Edits to a minibinder against a DUF2513 domain-containing protein

The target, a DUF2513 domain-containing protein from Methanomicrobiaceae: MKRDMELVRQILLQIESSTGDDFANIQIENYSPEEIAYHVYLLKDAGLIEAEISYSMDSVKPEDYVIFRMTWAGHDFLDASRDEGLWKKAMGIIGEQVKSAPFDVIKTILVKMIELQLCQAIM

The starting design, a 77-residue minibinder: HSEREEKREERERLLKALANTERQIEKEKEAIAKAEKKLKADGFKDKNLIAKYNDAKEVYELKKVLKKYFEAELAAL

A model of the two together, with the target as the first chain:
């Protein structure tokens, strides 16, 4: 299953809007529960969220999850990715590597784009 | 597949990505130079050309970040 950075962004946005200490059963239009569970695992593995992952007895495939919170790194990533226009521009600039580049590299690109936009606004 | 074959395939992928990134950097450098020359000539008054100039600078700077990432990944293989 391939990484989808828009799904990553949407999951983080939903966690941010949550009012509870845990979050489960995320539903996002056009994404299957399997895709969402895989991306919750990826977010946990990368240290962007704290969560418990449940696996099927016969596979390593994430089946279910309980999300406790977003970490500091998760908040930083979401803040850098918040503007949809800049986000889409950054994904286009990164291209096919967006599916494999570390979250830190993607965040660095987003932060650099924000810096450049501020310099352009002064001009 | 052996670990050796996987590393070879990853190296090929990274080399292709690096080459594509380097071509884009050169393209943007040329666009920046052309736009800058025209903007200096008109006193930086053409709003559409300013926007194109700034876009090219953004892509140039961001592609340089990607280039450094690919170079680091290749060195680690």

The binder's second helix lay along a largely helical target surface, with a nonpolar middle around Ile93, Ile109 and Met113. The target's Lys89, Leu116, Gln117 and Gln120 lay toward one end, and Gln97, Ala101, Pro102 and Val105 toward the other. Below, residues numbered 89 or higher are the target's, and all others are the binder's. Nothing here was measured: every structure and outcome is a computed prediction. Each round edited the incumbent, the best design up to that point.

Round 1 changed Glu58 to Met and Phe70 to Tyr. Glu58 had formed a salt bridge with Lys89, hydrogen-bonded to Gln117 and touched Leu116, while Phe70 had rested against Gln97. Predicted affinity was higher, and both edits were carried forward. Met58 lay against Lys89, Met113, Leu116 and Gln117, and Tyr70 added a hydrogen bond to Gln97. Either the broader nonpolar contact or the new hydroxyl could have been responsible.

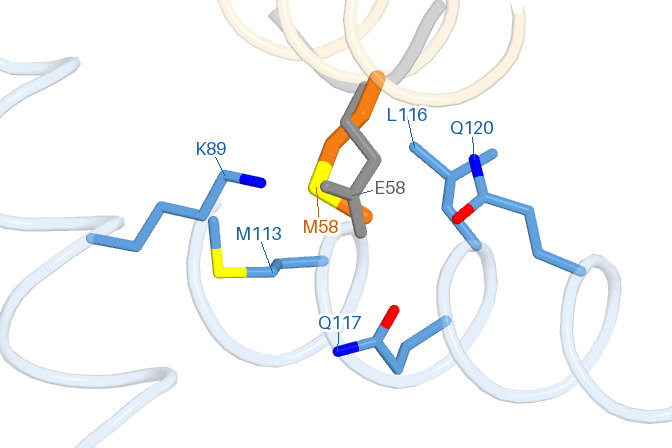
Glu58 to Met near the target's Lys89, Met113, Leu116 and Gln117, with the old side chain gray, the new one orange and target residues blue. Each close-up shows one of several predicted models, with close polar atoms joined by dashes; the text goes by what most predictions agree on, which may be fewer bonds.

Round 2 changed Leu62 to Gln and Tyr70 to Leu. Leu62 had sat among Ile93, Ile109, Lys112 and Met113, and Tyr70 had hydrogen-bonded to Gln97. The pair underperformed badly in silico and was dropped. The variant could not be placed reliably on the target. A polar amide in a greasy pocket is a plausible cause, though the loss of the tyrosine may also have mattered.

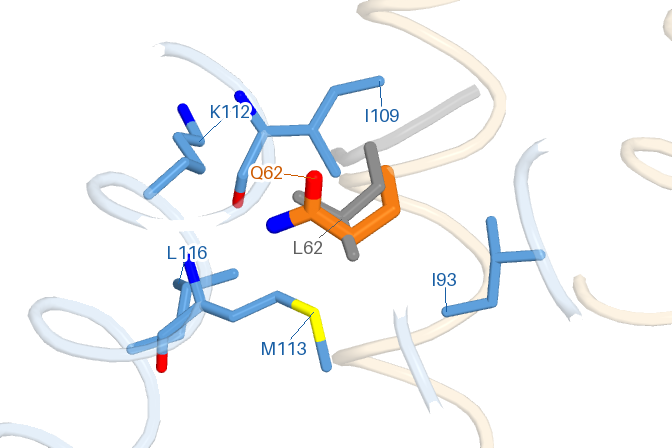
Leu62 to Gln, with the target's Ile93, Ile109, Lys112 and Met113.

In round 3, Leu62 to Glu was paired with Tyr69 to Val. The leucine had filled the central pocket, and the tyrosine had covered Ala101, Pro102 and Val105. Predicted affinity was far lower, so neither was kept. No trustworthy binding arrangement emerged. Burying a carboxylate between isoleucines would be costly, but its effect was not separated from that of the valine.

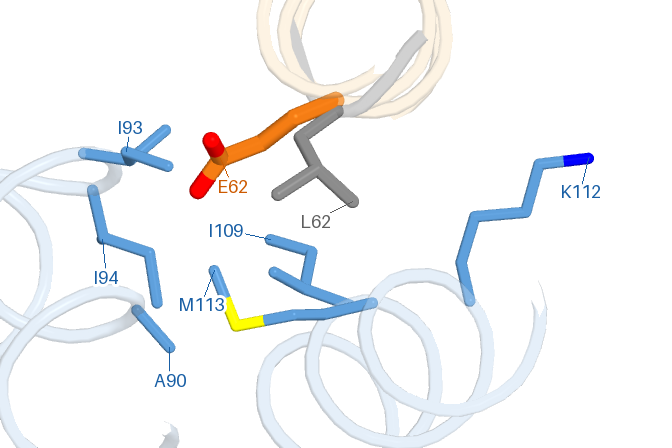
Leu62 to Glu, laid onto the earlier design's pose, near the target's Ile93, Ile109 and Met113.

Round 4 changed only Tyr69 to Trp, replacing the ring over Ala101, Pro102 and Val105. The edit was predicted to be harmless but no improvement, and the incumbent stayed. Trp69 kept those contacts and also reached Gln97. This patch apparently had room for a larger ring without rewarding it.

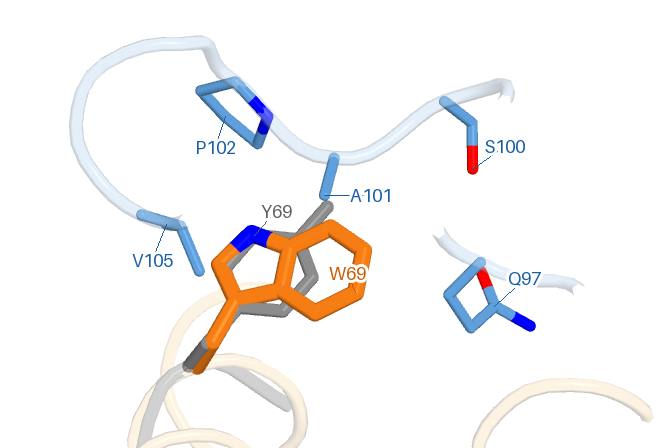
Tyr69 to Trp, with the target's Gln97, Ala101, Pro102 and Val105.

Round 5 tried Tyr69 to Gly, removing the side chain that covered the same patch. The modelled interaction was about as strong as before, and Tyr69 was retained. Gly69 only grazed Val105, but the binder's Val65 now met Thr108 and its Glu73 met Pro102. These contacts may have compensated, or the ring may have contributed little.

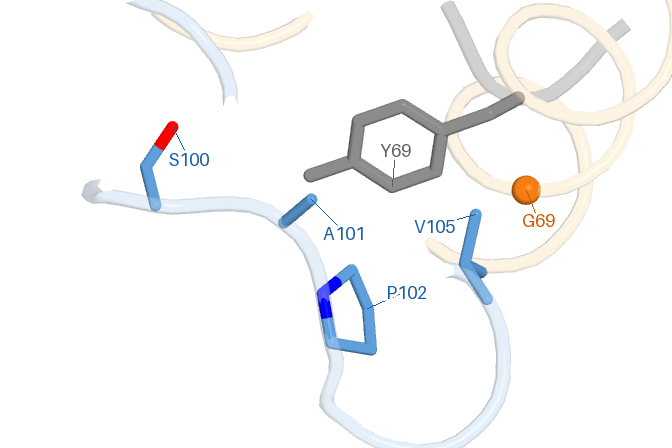
Tyr69 to Gly, beside the target's Ala101, Pro102 and Val105.

Round 6 combined Lys63 to Ala with Tyr69 to Met. Lys63 had leaned on Ile93 and hydrogen-bonded to its backbone, while Tyr69 had occupied the Pro102 patch. Together the edits were expected to hurt greatly, and they were discarded. The position of the binder became uncertain. Since position 69 had tolerated both Trp and Gly, suspicion falls on the loss of Lys63, although that was not tested alone.

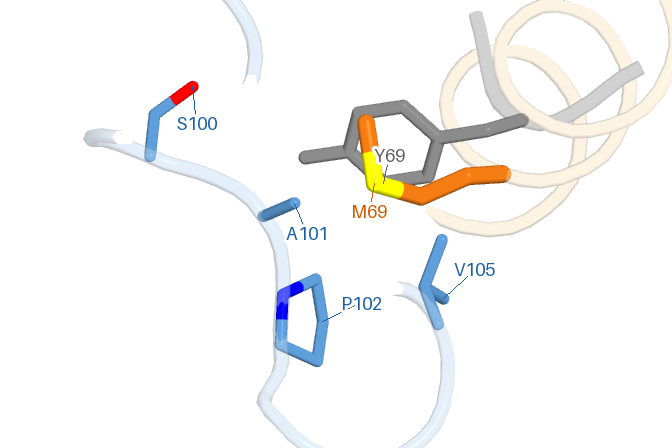
Tyr69 to Met, near the target's Ala101, Pro102 and Val105.

Round 7 changed Leu62 to Phe, in the pocket lined by Ile93, Ile109, Lys112 and Met113. The variant underperformed the incumbent in silico and was set aside. It gave no dependable model of the complex. Phenylalanine is nonpolar like leucine, so the likelier problem was a rigid ring too bulky for the space.

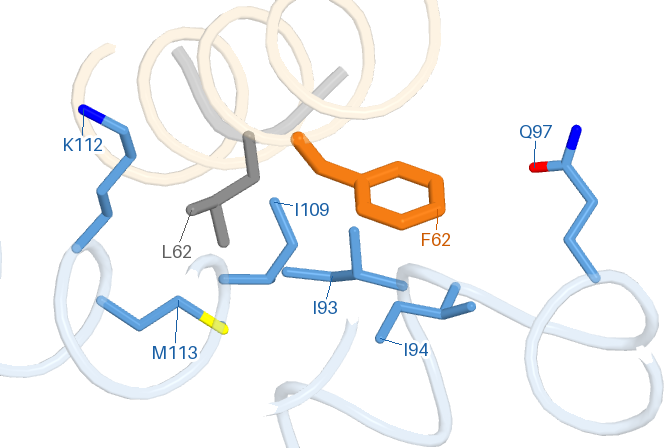
Leu62 to Phe, among the target's Ile93, Ile109, Lys112 and Met113.

In round 8, Met58 to Phe came with Glu61 to Asp. Met58 had spanned Lys89, Met113, Leu116 and Gln117, and Glu61 had touched Leu116. The modelled interaction got much weaker, and the incumbent stood. Where this variant would sit was unclear. A ring may fit poorly where flexible methionine had lain, and aspartate is shorter and less suited to a helix than glutamate, so either edit could have been at fault.

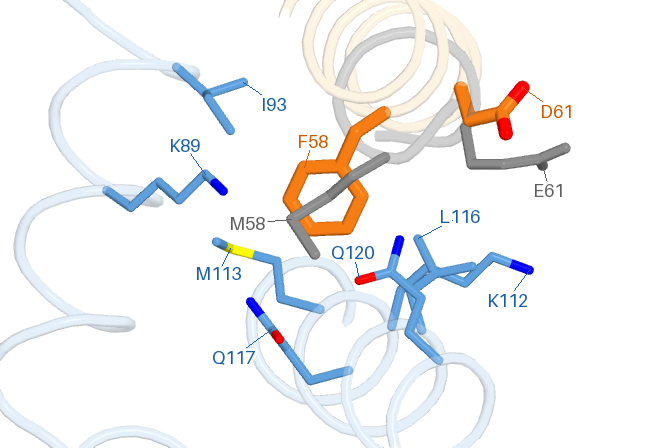
Met58 to Phe and Glu61 to Asp, with the target's Lys89, Met113, Leu116 and Gln117.

Round 9 changed Tyr69 to Arg, again replacing the ring on Ala101, Pro102 and Val105. This was predicted to be harmful and was not adopted. Arg69 formed a salt bridge with Asp104 and still touched Pro102 and Val105, but lost Ala101. Because glycine had been tolerated, lost contact alone is a poor explanation. A charge beside this nonpolar patch may have cost more than an exposed salt bridge returned.

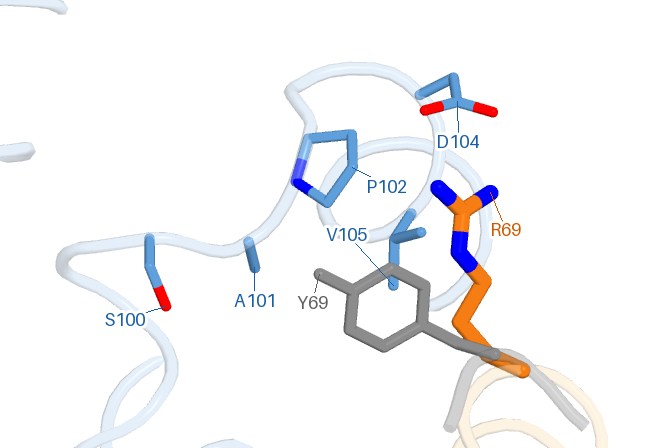
Tyr69 to Arg, with the target's Pro102, Asp104 and Val105.

Round 10 changed Lys52 to Ile, at a second-helix position with no lasting target contact. Predicted affinity was essentially unchanged, and the lysine stayed. Ile52 did not engage the target either, which probably explains the indifference.

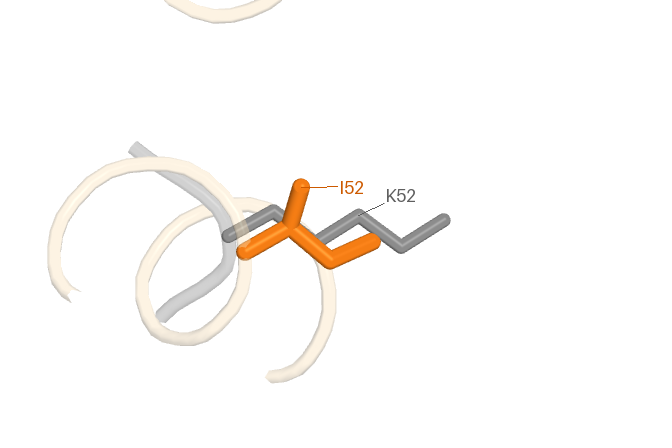
Lys52 to Ile, with no target residue near enough to be drawn.

Round 11 joined Glu61 to Tyr with Lys63 to Met. Glu61 had rested on Leu116, and Lys63 had held Ile93 through side-chain contact and a hydrogen bond to its backbone. The pair was expected to hurt and was rejected. Tyr61 and Met63 kept the same neighbours, but the hydrogen bond disappeared, and Met58 lost touch with Gln117. As in round 6, this suggests a role for the lysine's amino group without isolating it.

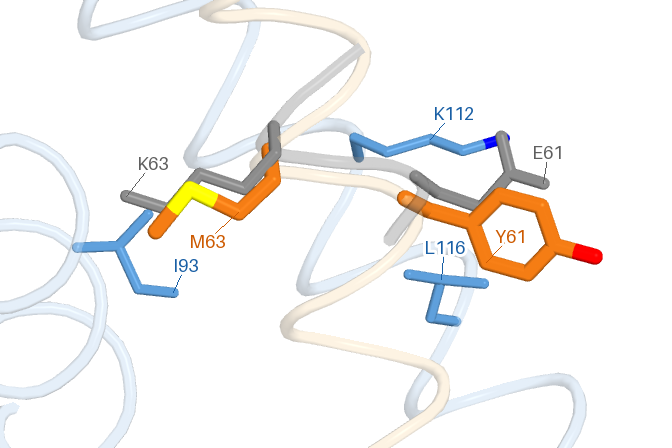
Glu61 to Tyr and Lys63 to Met, near the target's Ile93, Lys112 and Leu116.

Round 12 changed Arg13 to Tyr on the binder's first helix, where the arginine had just brushed Ser100. The variant performed about level with the incumbent in silico and was not kept. Tyr13 made only glancing contact with Gln97, and was presumably too peripheral to matter.

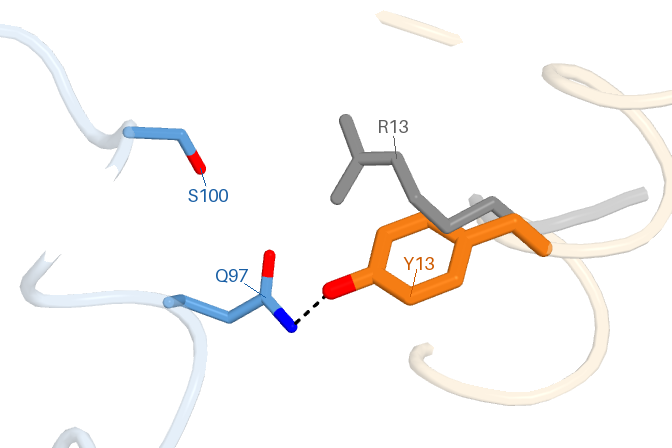
Arg13 to Tyr, near the target's Gln97 and Ser100.

Round 13 changed Leu62 to Val, at the position surrounded by Ile93, Ile109, Lys112 and Met113. The modelled interaction got much stronger, and this variant became the incumbent. Val62 kept Ile93, Ile109 and Met113 while giving up Lys112. The contacts alone do not explain the gain. Taken with the Phe, Gln and Glu variants, it suggests a tight nonpolar pocket in which a smaller side chain lets the helix seat better.

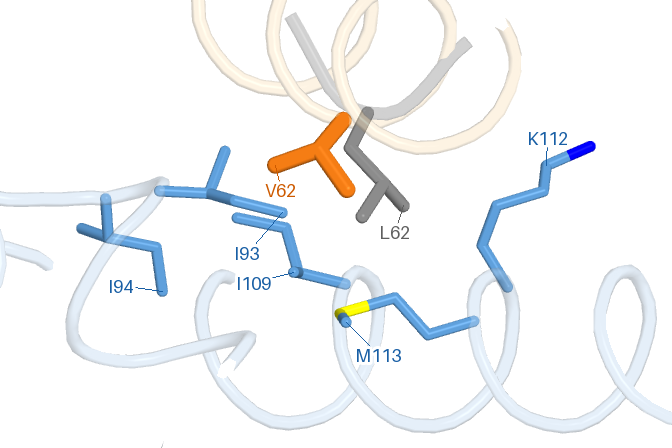
Leu62 to Val, with the target's Ile93, Ile109, Lys112 and Met113.

Round 14 changed Leu66 to Glu. In the incumbent, that leucine had touched only Ile109. The edit was predicted to be helpful and was carried forward. Glu66 lay against Ile94 and Val98 and hydrogen-bonded to the backbone of Gly95, while Tyr70 gained contact with Val98. Glutamate probably suited this loop because its methylene groups could meet nonpolar side chains while its tip accepted a backbone hydrogen bond.

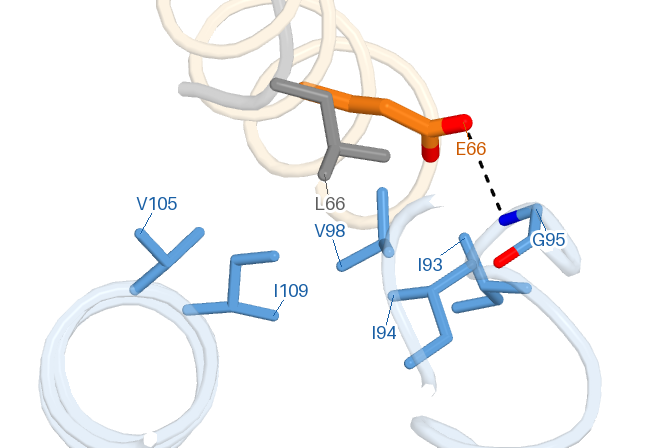
Leu66 to Glu, beside the target's Ile94, Gly95, Val98 and Ile109.

Round 15 paired Asp55 to Tyr with Glu66 to Asn. Asp55 had formed a salt bridge with Lys89, and Glu66 had engaged Ile94, Gly95 and Val98. Predicted affinity fell sharply, and both edits were dropped. Tyr55 touched Ile93 instead of Lys89, and the shorter Asn66 retained only Val98. The salt bridge and the backbone hydrogen bond vanished together, so either loss, or both, may explain the drop.

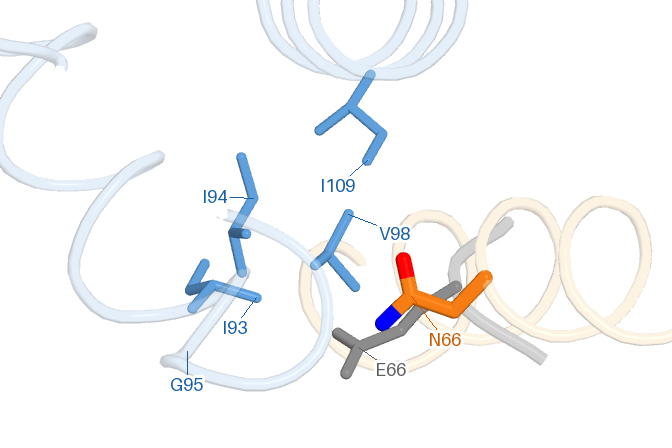
Glu66 to Asn, with the target's Ile94, Gly95 and Val98.

Round 16 changed Arg13 to Gln, where the arginine by then faintly touched Gln97. The edit was expected neither to help nor to hurt, and Arg13 remained. Gln13 made the same marginal contact, again suggesting a position at the fringe of the site.

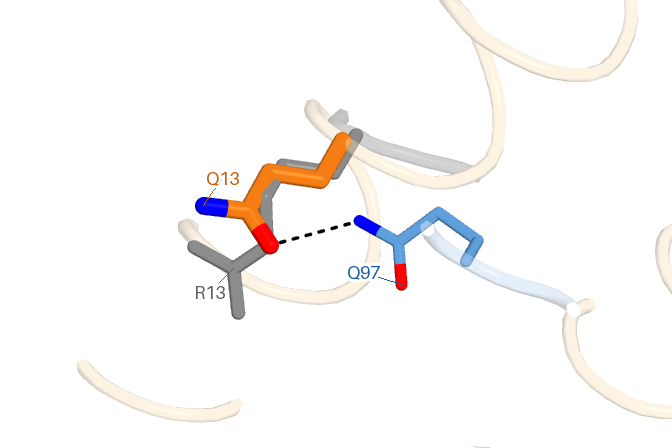
Arg13 to Gln, near the target's Gln97.

The best design overall came from round 14 and carried Glu58 to Met, Leu62 to Val, Leu66 to Glu and Phe70 to Tyr. It far outperformed the starting design in silico, and its interface was modelled with confidence. Its sequence: HSEREEKREERERLLKALANTERQIEKEKEAIAKAEKKLKADGFKDKNLIAKYNDAKMVYEVKKVEKKYYEAELAAL

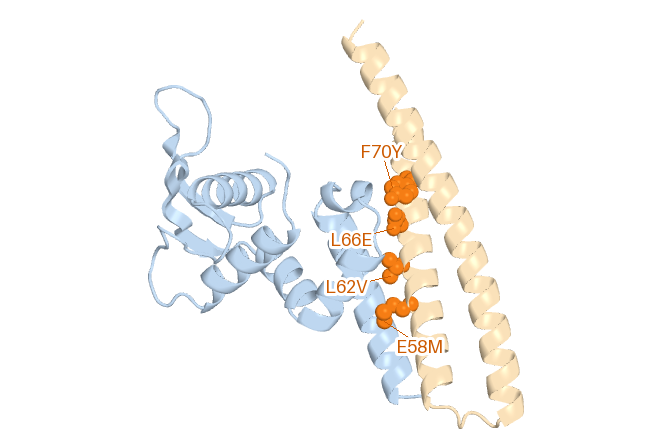
The final complex, with the target pale blue, the binder pale orange and the side chains that differ from the start as orange spheres.

For this target, the predictions favor a helix with a small nonpolar side chain at position 62, where valine met Ile93, Ile109 and Met113, flanked by Val59 and Val65. They favor glutamate at 66, long enough to reach the Gly95 backbone past Ile94 and Val98. Flexible Met58 near Met113 and Leu116, and Tyr70 against Gln97 and Val98, are supported as a pair, although the tyrosine's hydrogen bond was absent from the final model. Asp55 at Lys89, Glu61 at Leu116 and Lys63 at the Ile93 backbone seem worth keeping, on evidence from paired edits only.

The predictions argue against bulk at 62 and, less directly, against polarity there or a shorter side chain at 66. Position 69 accepted Tyr, Trp or Gly, but arginine is best avoided despite its salt bridge. The edits tried at positions 13 and 52 offered no predicted gain.